Engineer: A lysine sits on one of the target's helices, just a turn from an oppositely charged glutamate. What are we working with?

Analyst: A tetratricopeptide repeat domain protein from Cytophagales, and an antibody Fv. Every structure and outcome here is a computational prediction, with no experiment behind it.

Engineer: The target: MTTLTNPSYIKNNIMKNNKAKLSRSHQAIILMQQAKQLFESNNYNEAIQYYTRVIDLGTTLNNLAYTLYMRGCTYEAVGNIEEACIDWNEAQKLNIVHSLGVDFVEEALSKYQVN

The starting Fv: VH: QVQLQESGPGLVKPSETLSLTCTVSGGLISSPINVWGWIRQPPGKGLEWIGSIGSGGRTNYNPSLKSRVTISVDTSKNQFSLKMNSMTAADTAVYYCARLEPGLSDTDFDVSGLFIVYWGQGTLVTVSS VL: QSALTQPPSVSGAPGQRVAISCTGSSANIGSGNNVHWYQQLPRTAPKLLIYGSNTRPSGVPDRFSGSQSGTSASLVITGLQPEDEADYFCQSSGSGRTGKVFGTGTKVTVL

Modelled complex:
């Protein structure tokens, strides 16, 4: 049990999207892999489009947190720091993963020190 | 596909410094979320974690080796390196470089921890007396 | 930092079931950290076999399965094959999920 988890948000999301999420989560993984390949080949604008499609698709909270973190990193790579921090702050609010989402997101935000 | 290849001397004299390099191909060493590590295995024995370096430059070292170990990255060559001071016969081992990343299933990203997805082929380092 | 404890060896005839235990402490496996498993064939580098305690990466036969309970984890091989003769290592994070702790290793012998 985590004290940071919002049970109402998680419960409603799970019930509403159970069947659709399985199919869309499979699609999300494919898009996430393609976006990472684009990122690694410096095709940042296209990678942003693929990460955005993952977000729009509606997927698991883990996939969403990863995708927001990576789209933030992609915005940072093109110098769009404001958009990067918006995505990283959204990933942080999901607060469902402590080992990857929290650690990596917290490190990313710390580079741009918030008042 | 990501490939990792260790390079460096196979023979080191006692008290000298080991210097190994891992060359990464099929992927960028600077890619976020990935962590690059070193593991060793004395002949006929088990695996020992040496340390790692992340995309932000943060290092994590095995406490028993920390005083002798430095891991660094050269992004221009797509390489990361291990330097280990004061080598002794007990340091004779096969040295592996590795890439760590979060898990992935066909429907979900497993964020429960980092595990080693890609291992280098390994290079034997013998410390001769 | 103590290694995770595994039996030094297990053996079985082709087709049999073998199980390999991986025992830790409340500081690692007992705190809910996942356990990963690596297979090392003779004279080769290890390769990932199971991650997240029970997930098989693509290409790993379904006769390999993993589980975790309390301060221990288990790798089970059903339908043991001659090519399964190898060393098997478990791995978990240490305290705080930043350290890496390997098991002592288990040699599986196919009779």
């Amino acid at each position: 049990m985590t004290t940071l988890t919002n049970p109402s948000y998680i419960k409603n999301n799970i019930m509403k999207n159970n069947k659709a999420k399985l199919s869309r989560s499979h699609q999300a993984i494919i898009l996430m892999q393609q976006a990472k390949q684009l990122f690694e080949s410096n095709n940042y604008n296209e990678a942003i489009q693929y990460y955005t499609r993952v977000i729009d698709l509606g997927t698991t909270l883990n996939n969403l947190a990863y995708t927001l973190y990576m789209r933030g990193c992609t915005y940072e790579a093109v110098g769009n720091i404001e958009e990067a921090c918006i995505d990283w702050n959204e990933a942080q609010k999901l607060n469902i993963v402590h080992s990857l989402g929290v650690d990596f997101v917290e490190e990313a935000l710390s580079k741009y020190q918030v008042n | 596909q990501v490939q990792l290849q260790e390079s460096g001397p196979g023979l080191v004299k006692p008290s000298e410094t080991l210097s190994l390099t891992c060359t990464v191909s099929g992927g960028l060493i600077s890619s976020p979320i990935n962590v690059w590590g070193w593991i060793r295995q004395p002949p006929g024995k088990g695996l020992e974690w040496i340390g790692s370096i992340g995309s932000g430059g943060r290092t994590n070292y095995n406490p028993s080796l920390k005083s002798r170990v430095t891991i660094s990255v050269d992004t221009s060559k797509n390489q990361f390196s291990l330097k280990m001071n004061s080598m002794t016969a007990a340091d004779t081992a096969v040295y592996y470089c590795a890439r760590l990343e979060p898990g992935l299933s066909d429907t979900d990203f497993d964020v429960s921890g980092l595990f080693i997805v890609y291992w280098g082929q390994g290079t034997l380092v013998t410390v001769s007396s | 930092q103590s290694a995770l404890t595994q039996p030094p060896s297990v053996s079985g005839a082709p087709g049999q079931r073998v199980a390999i235990s991986c025992t830790g402490s409340s500081a690692n496996i007992g705190s809910g950290n996942n356990v990963h498993w690596y297979q090392q064939l003779p004279r080769t580098a290890p390769k990932l076999l199971i991650y997240g305690s029970n997930t098989r990466p693509s290409g790993v036969p379904d006769r390999f399965s993993g589980s975790q309970s309390g301060t221990s984890a288990s790798l089970v091989i059903t339908g043991l094959q001659p090519e399964d003769e190898a060393d098997y290592f478990c791995q978990s994070s240490g305290s705080g999920r930043t350290g890496k702790v390997f098991g002592t290793g288990t040699k599986v012998t196919v009779l």

Numbering runs sequentially along each chain. Residues marked heavy or light are the antibody's, and the rest are the target's.

Round one combines heavy Asp106Arg, heavy Asp108Pro and light Arg97Tyr. The old residues respectively touch His26, hydrogen-bond to Thr60 and Asn62, and touch Ser99. What happens?

Analyst: The set is predicted to be deleterious, and no reliable pose emerges. Proline cannot make aspartate's side-chain bonds, which may contribute.

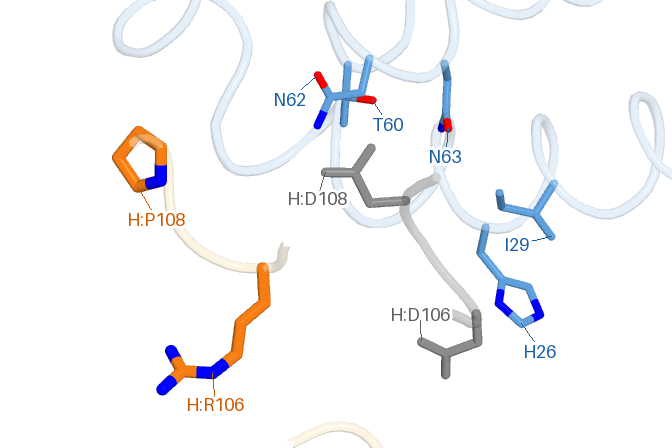
Heavy Asp106Arg and Asp108Pro near His26, Thr60 and Asn62, with old side chains gray, new ones orange and target residues blue. The close-ups each come from a single predicted structure, whose polar contacts are dashed; some don't hold up in repeat predictions, and the text doesn't count them.

Engineer: What about heavy Thr107His? The threonine rests on His26, its backbone bonded to Asn63.

Analyst: It is predicted to be neutral. Histidine only grazes Ser25 in a shifted pose, so threonine's contacts seem dispensable.

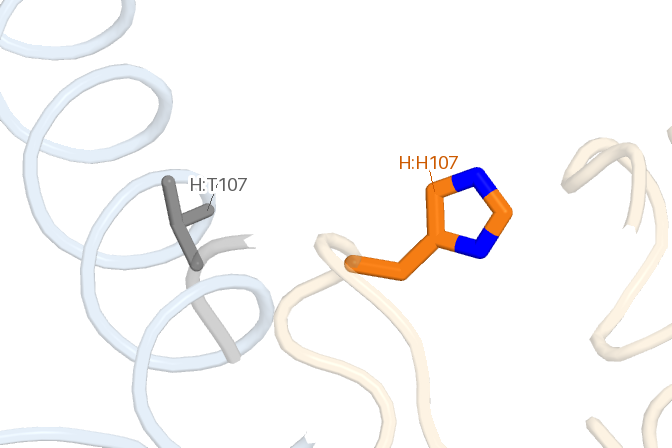
Heavy Thr107His, with no target residue close enough to draw.

Engineer: And light Arg97Gly, where arginine lies against Ser99?

Analyst: Neutral, by prediction. The pose moves and glycine merely brushes Ser99 and Leu100, suggesting arginine adds little.

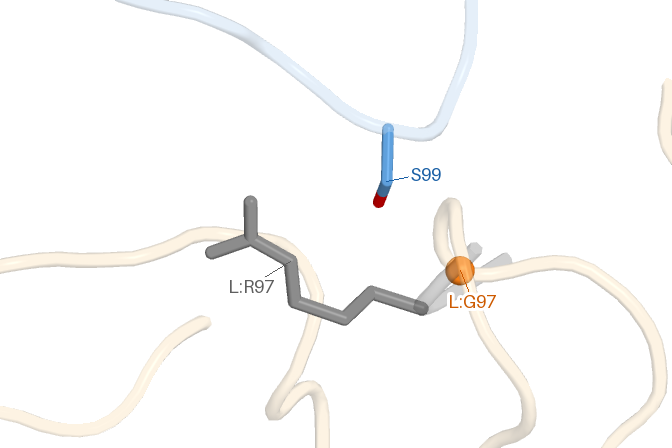
Light Arg97Gly beside Ser99.

Engineer: Heavy Ser31 hydrogen-bonds to Glu40. How does heavy Ser31Asp fare?

Analyst: The prediction is neutral. In a different pose, aspartate forms a salt bridge with Lys36, bonds to Tyr66 and touches Met70, but repulsion from nearby Glu40 may offset that.

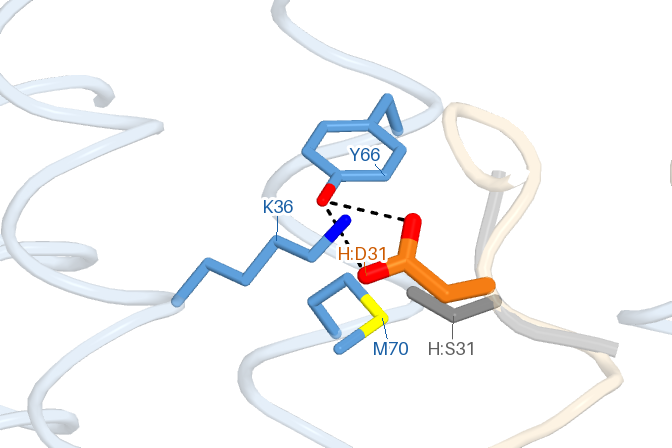
Heavy Ser31Asp with Lys36, Tyr66 and Met70.

Engineer: Next come heavy Leu28Phe and Gly113Asn. The leucine has no stable contact, and the glycine skims Ser99.

Analyst: Together they are predicted to be neutral. Neither new residue engages the target, which probably explains it.

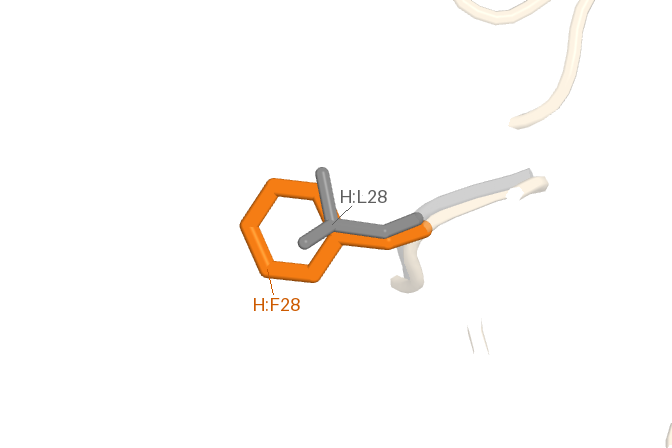
Heavy Leu28Phe, with no target residue within drawing range.

Engineer: Heavy Gly56 just reaches Glu107. What does heavy Gly56Leu do?

Analyst: It comes out neutral in the prediction. Leucine leans on Glu107, but a greasy side chain presumably gains little from a charged partner.

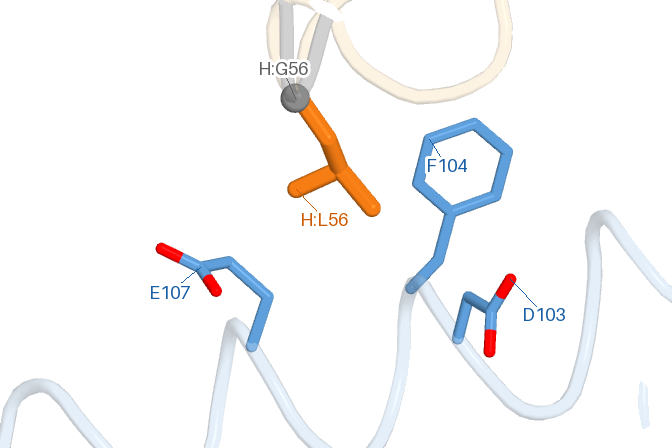
Heavy Gly56Leu near Asp103, Phe104 and Glu107.

Engineer: Take heavy Ser31Glu, Asp106Leu and Thr107Val together. The serine bonds to Glu40, the other two touch His26, and the threonine's backbone bonds to Asn63.

Analyst: This round is predicted to be deleterious. The pose is too uncertain to read contacts from, so the cause stays open.

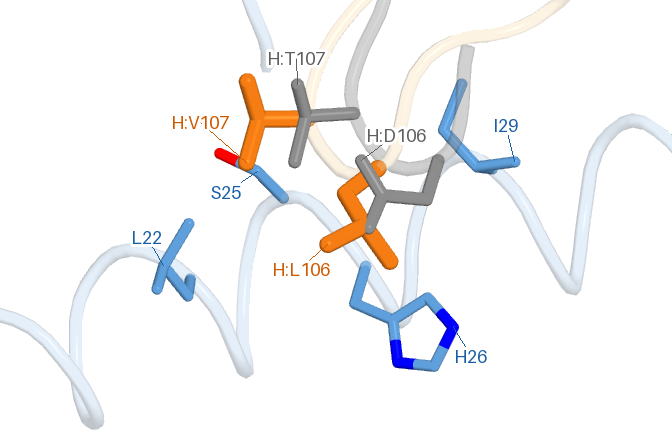
Heavy Asp106Leu and Thr107Val near Leu22, Ser25, His26 and Ile29.

Engineer: How about heavy Asn34Thr with Phe109His? The asparagine bonds to Lys36. The phenylalanine covers Met32 and Tyr66, with a backbone bond to Asn63.

Analyst: The pair is predicted to be neutral, so the starting design remains the incumbent. Threonine grazes Lys36 and Phe104, histidine disengages, and heavy Asp108 loses its bonds. A new salt bridge from heavy Arg58 to Glu107 may compensate.

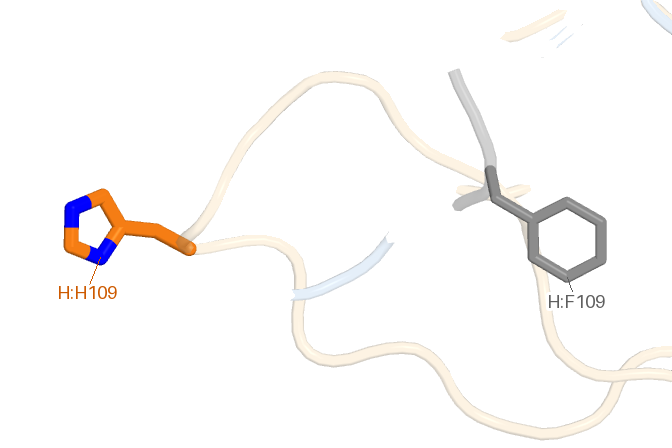
Heavy Phe109His, with no target residue near enough to show.

Engineer: Now heavy Asn34Tyr, light Thr55Ser and light Arg97Tyr. The asparagine bonds to Lys36, the threonine has no firm contact, and the arginine touches Ser99.

Analyst: The combination is predicted to be beneficial and becomes the incumbent. Heavy Tyr34 lies along Lys36 and hydrogen-bonds to both it and Glu40, while neither light residue holds a contact. A long, uncharged polar side chain plausibly suits that charge pair, though the pose shifts and no swap is isolated.

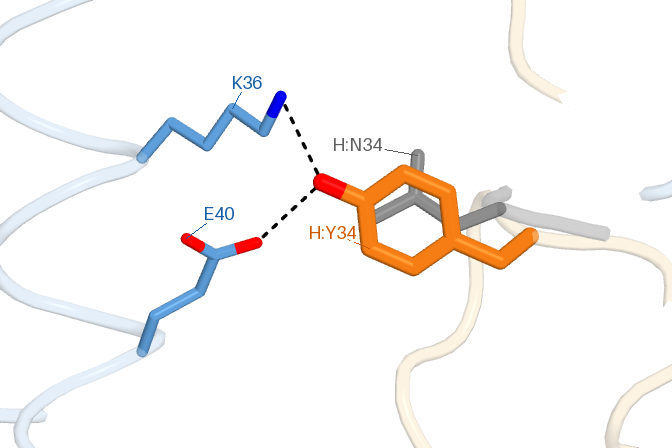
Heavy Asn34Tyr with Lys36 and Glu40.

Engineer: On that incumbent, what of heavy Ile33Gly and light Thr98Ser? The isoleucine sits against Lys36, Tyr66 and Met70, and the threonine has no steady partner.

Analyst: They are predicted to be beneficial, and both carry forward. Glycine's backbone bonds to Tyr69, and heavy Pro32 switches its backbone bond from Tyr69 to Lys36. Less bulk may let CDR-H1 settle, although the light swap, still without contact, could contribute.

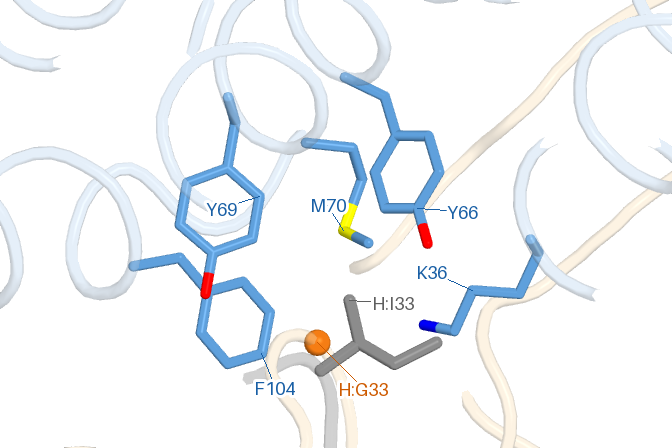
Heavy Ile33Gly among Lys36, Tyr66, Tyr69, Met70 and Phe104.

Engineer: Consider heavy Tyr34Met and Ser105Val. The tyrosine now rests on Lys36 and bonds to Glu40, and the serine brushes Ile29.

Analyst: The predicted effect is deleterious. Methionine skims Lys36 and Phe104, and valine skims Ile29 and Asn63. Losing tyrosine's hydroxyl may matter, especially as heavy Ser31 also releases Glu40.

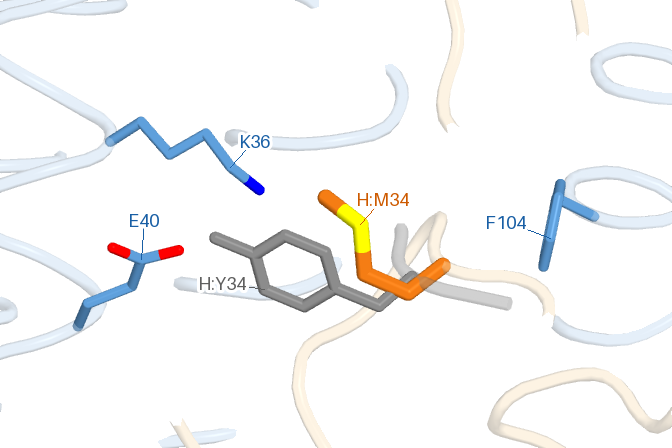
Heavy Tyr34Met near Lys36, Glu40 and Phe104.

Engineer: And heavy Pro32Gly with Ser55Lys? The proline nestles among Phe39, Tyr69, Met70 and Cys73, its backbone bonded to Lys36. The serine grazes Tyr69.

Analyst: That is predicted to be strongly deleterious. Lysine gains a salt bridge to Glu76 and a backbone bond to Glu107, but glycine hardly reaches Phe39 and Tyr69. Vacating that hydrophobic patch is the likelier cost.

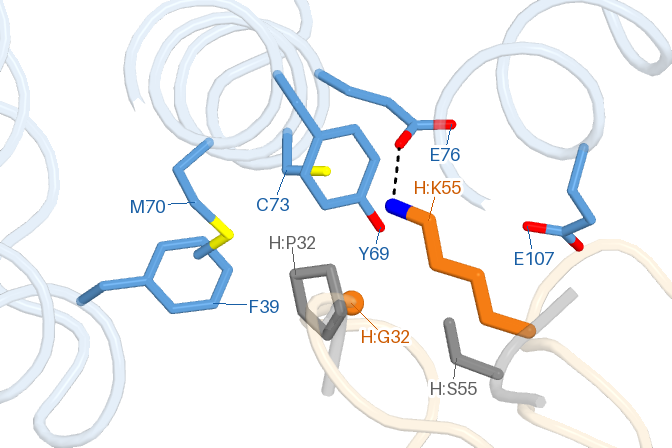
Heavy Pro32Gly and Ser55Lys with Phe39, Tyr69, Met70, Cys73, Glu76 and Glu107.

Engineer: Heavy Asp110 has no lasting contact. What follows from heavy Asp110Lys?

Analyst: A new incumbent, since the swap is predicted to be beneficial. Lysine only brushes Ile29 and Asn63, but as the pose shifts, heavy Leu104 gains Met32 and a backbone bond to Gln33. The effect looks indirect, perhaps through reshaping the acidic CDR-H3 loop.

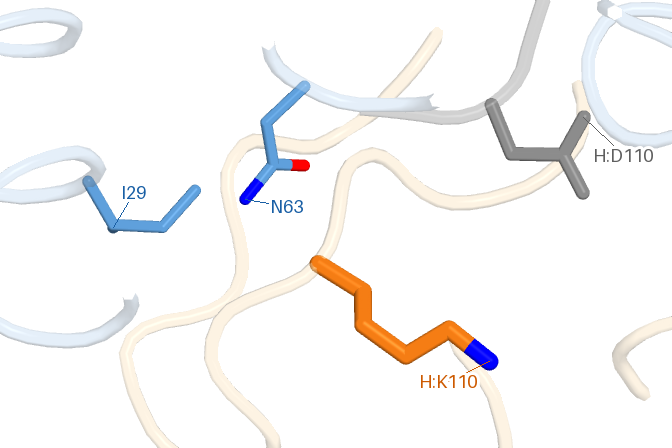
Heavy Asp110Lys near Ile29 and Asn63.

Engineer: Then heavy Thr107Val and Gly113Glu? The threonine is now disengaged, and the glycine skims Ser99.

Analyst: Both join the incumbent, as the pair is predicted to be beneficial. Valine grazes Thr60 and glutamate grazes Ser99, which explains little. In the shifted pose, heavy Ser31 regains Glu40, heavy Tyr34 rests on Lys36, and heavy Trp49 meets Leu100.

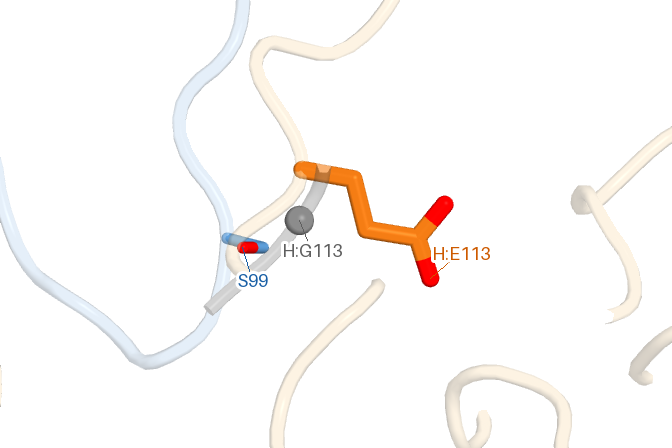
Heavy Gly113Glu beside Ser99.

Engineer: What about heavy Gly56Ser, heavy Phe109Thr and light Pro57Ala? The glycine brushes Glu107, the phenylalanine's backbone bonds to Asn62, and the proline has no stable contact.

Analyst: These are predicted to be neutral. Serine bonds to Glu107, threonine keeps a backbone bond to Asn62, and alanine stays uninvolved. Losing the salt bridge from heavy Glu101 to Lys36 may cancel any gain.

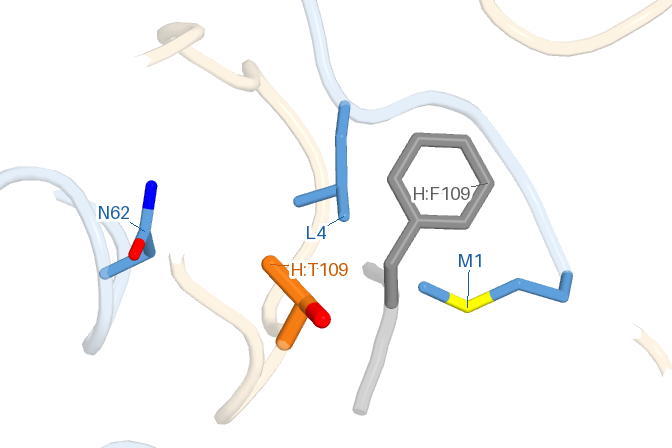
Heavy Phe109Thr with Met1, Leu4 and Asn62.

Engineer: Take heavy Tyr34Asp, Pro102Ile and Asp108Trp. The tyrosine bonds to Lys36 and Glu40, and the proline lies on Tyr66 and Phe104. The aspartate pairs with Lys21 and contacts Thr60 and Leu61.

Analyst: The prediction is strongly deleterious. Isoleucine keeps proline's partners, but tryptophan retains only Leu61. Heavy Asp34 pairs with Lys36 yet sits near Glu40, and heavy Glu101 and Arg58 lose their salt bridges. Disrupted charge pairing is a plausible cause.

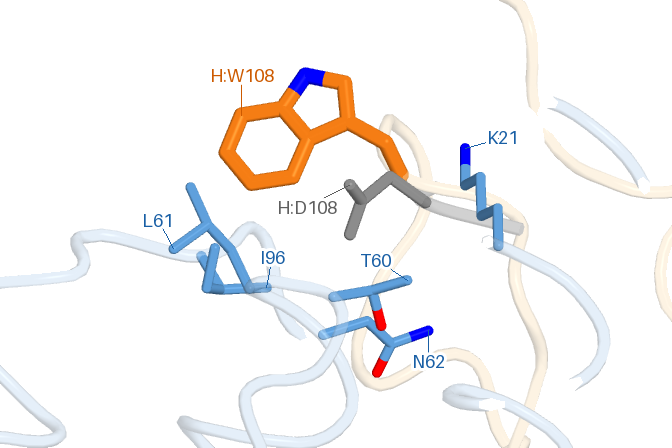
Heavy Asp108Trp near Lys21, Thr60, Leu61, Asn62 and Ile96.

Engineer: And heavy Gly103Ala with light Gly94Asp? The first glycine grazes Asn63, and the second has no steady partner.

Analyst: They are predicted to be neutral. Neither new side chain engages the target, and the contacts that change elsewhere appear to make little net difference.

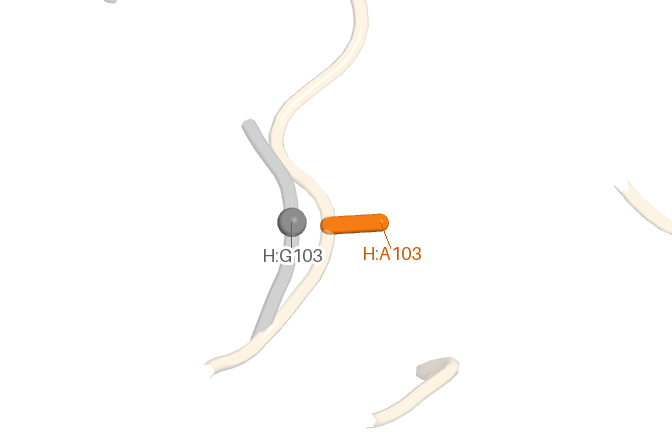
Heavy Gly103Ala, with no target residue close enough to appear.

Engineer: Which design leads overall?

Analyst: The incumbent from round fourteen, predicted to be far better than the start, with a confidently modelled interface. It carries heavy Ile33Gly, Asn34Tyr, Thr107Val, Asp110Lys and Gly113Glu, plus light Thr55Ser, Arg97Tyr and Thr98Ser.

Its sequence: VH: QVQLQESGPGLVKPSETLSLTCTVSGGLISSPGYVWGWIRQPPGKGLEWIGSIGSGGRTNYNPSLKSRVTISVDTSKNQFSLKMNSMTAADTAVYYCARLEPGLSDVDFKVSELFIVYWGQGTLVTVSS VL: QSALTQPPSVSGAPGQRVAISCTGSSANIGSGNNVHWYQQLPRTAPKLLIYGSNSRPSGVPDRFSGSQSGTSASLVITGLQPEDEADYFCQSSGSGYSGKVFGTGTKVTVL

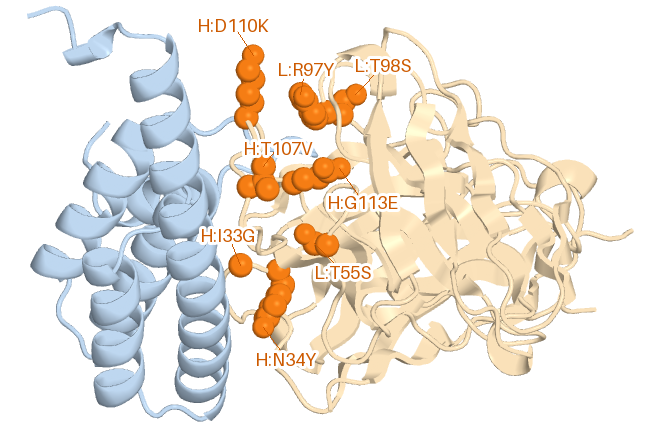
The final complex, target pale blue and binder pale orange, with side chains that differ from the start as orange spheres.

Engineer: So what does this target want?

Analyst: The predictions favor heavy Pro32 filling the patch of Phe39, Tyr69, Met70 and Cys73, followed by a small residue and then heavy Tyr34, spanning Lys36 and Glu40. Nonpolar side chains cover the other hydrophobic surfaces: heavy Pro102 on Tyr66 and Phe104, heavy Leu104 on Ile29 and Met32, and heavy Trp49 and Leu114 on Leu100. Charges pair up, with heavy Glu101 at Lys36, heavy Asp108 at Lys21 and heavy Arg58 at Glu106. Lysine is preferred to aspartate at heavy 110.

The predictions argue against shrinking heavy Pro32, replacing heavy Tyr34 or Asp108, or placing an acid beside Glu40, though that evidence comes mostly from combined swaps. Extra contact with Glu107 brings no evident gain.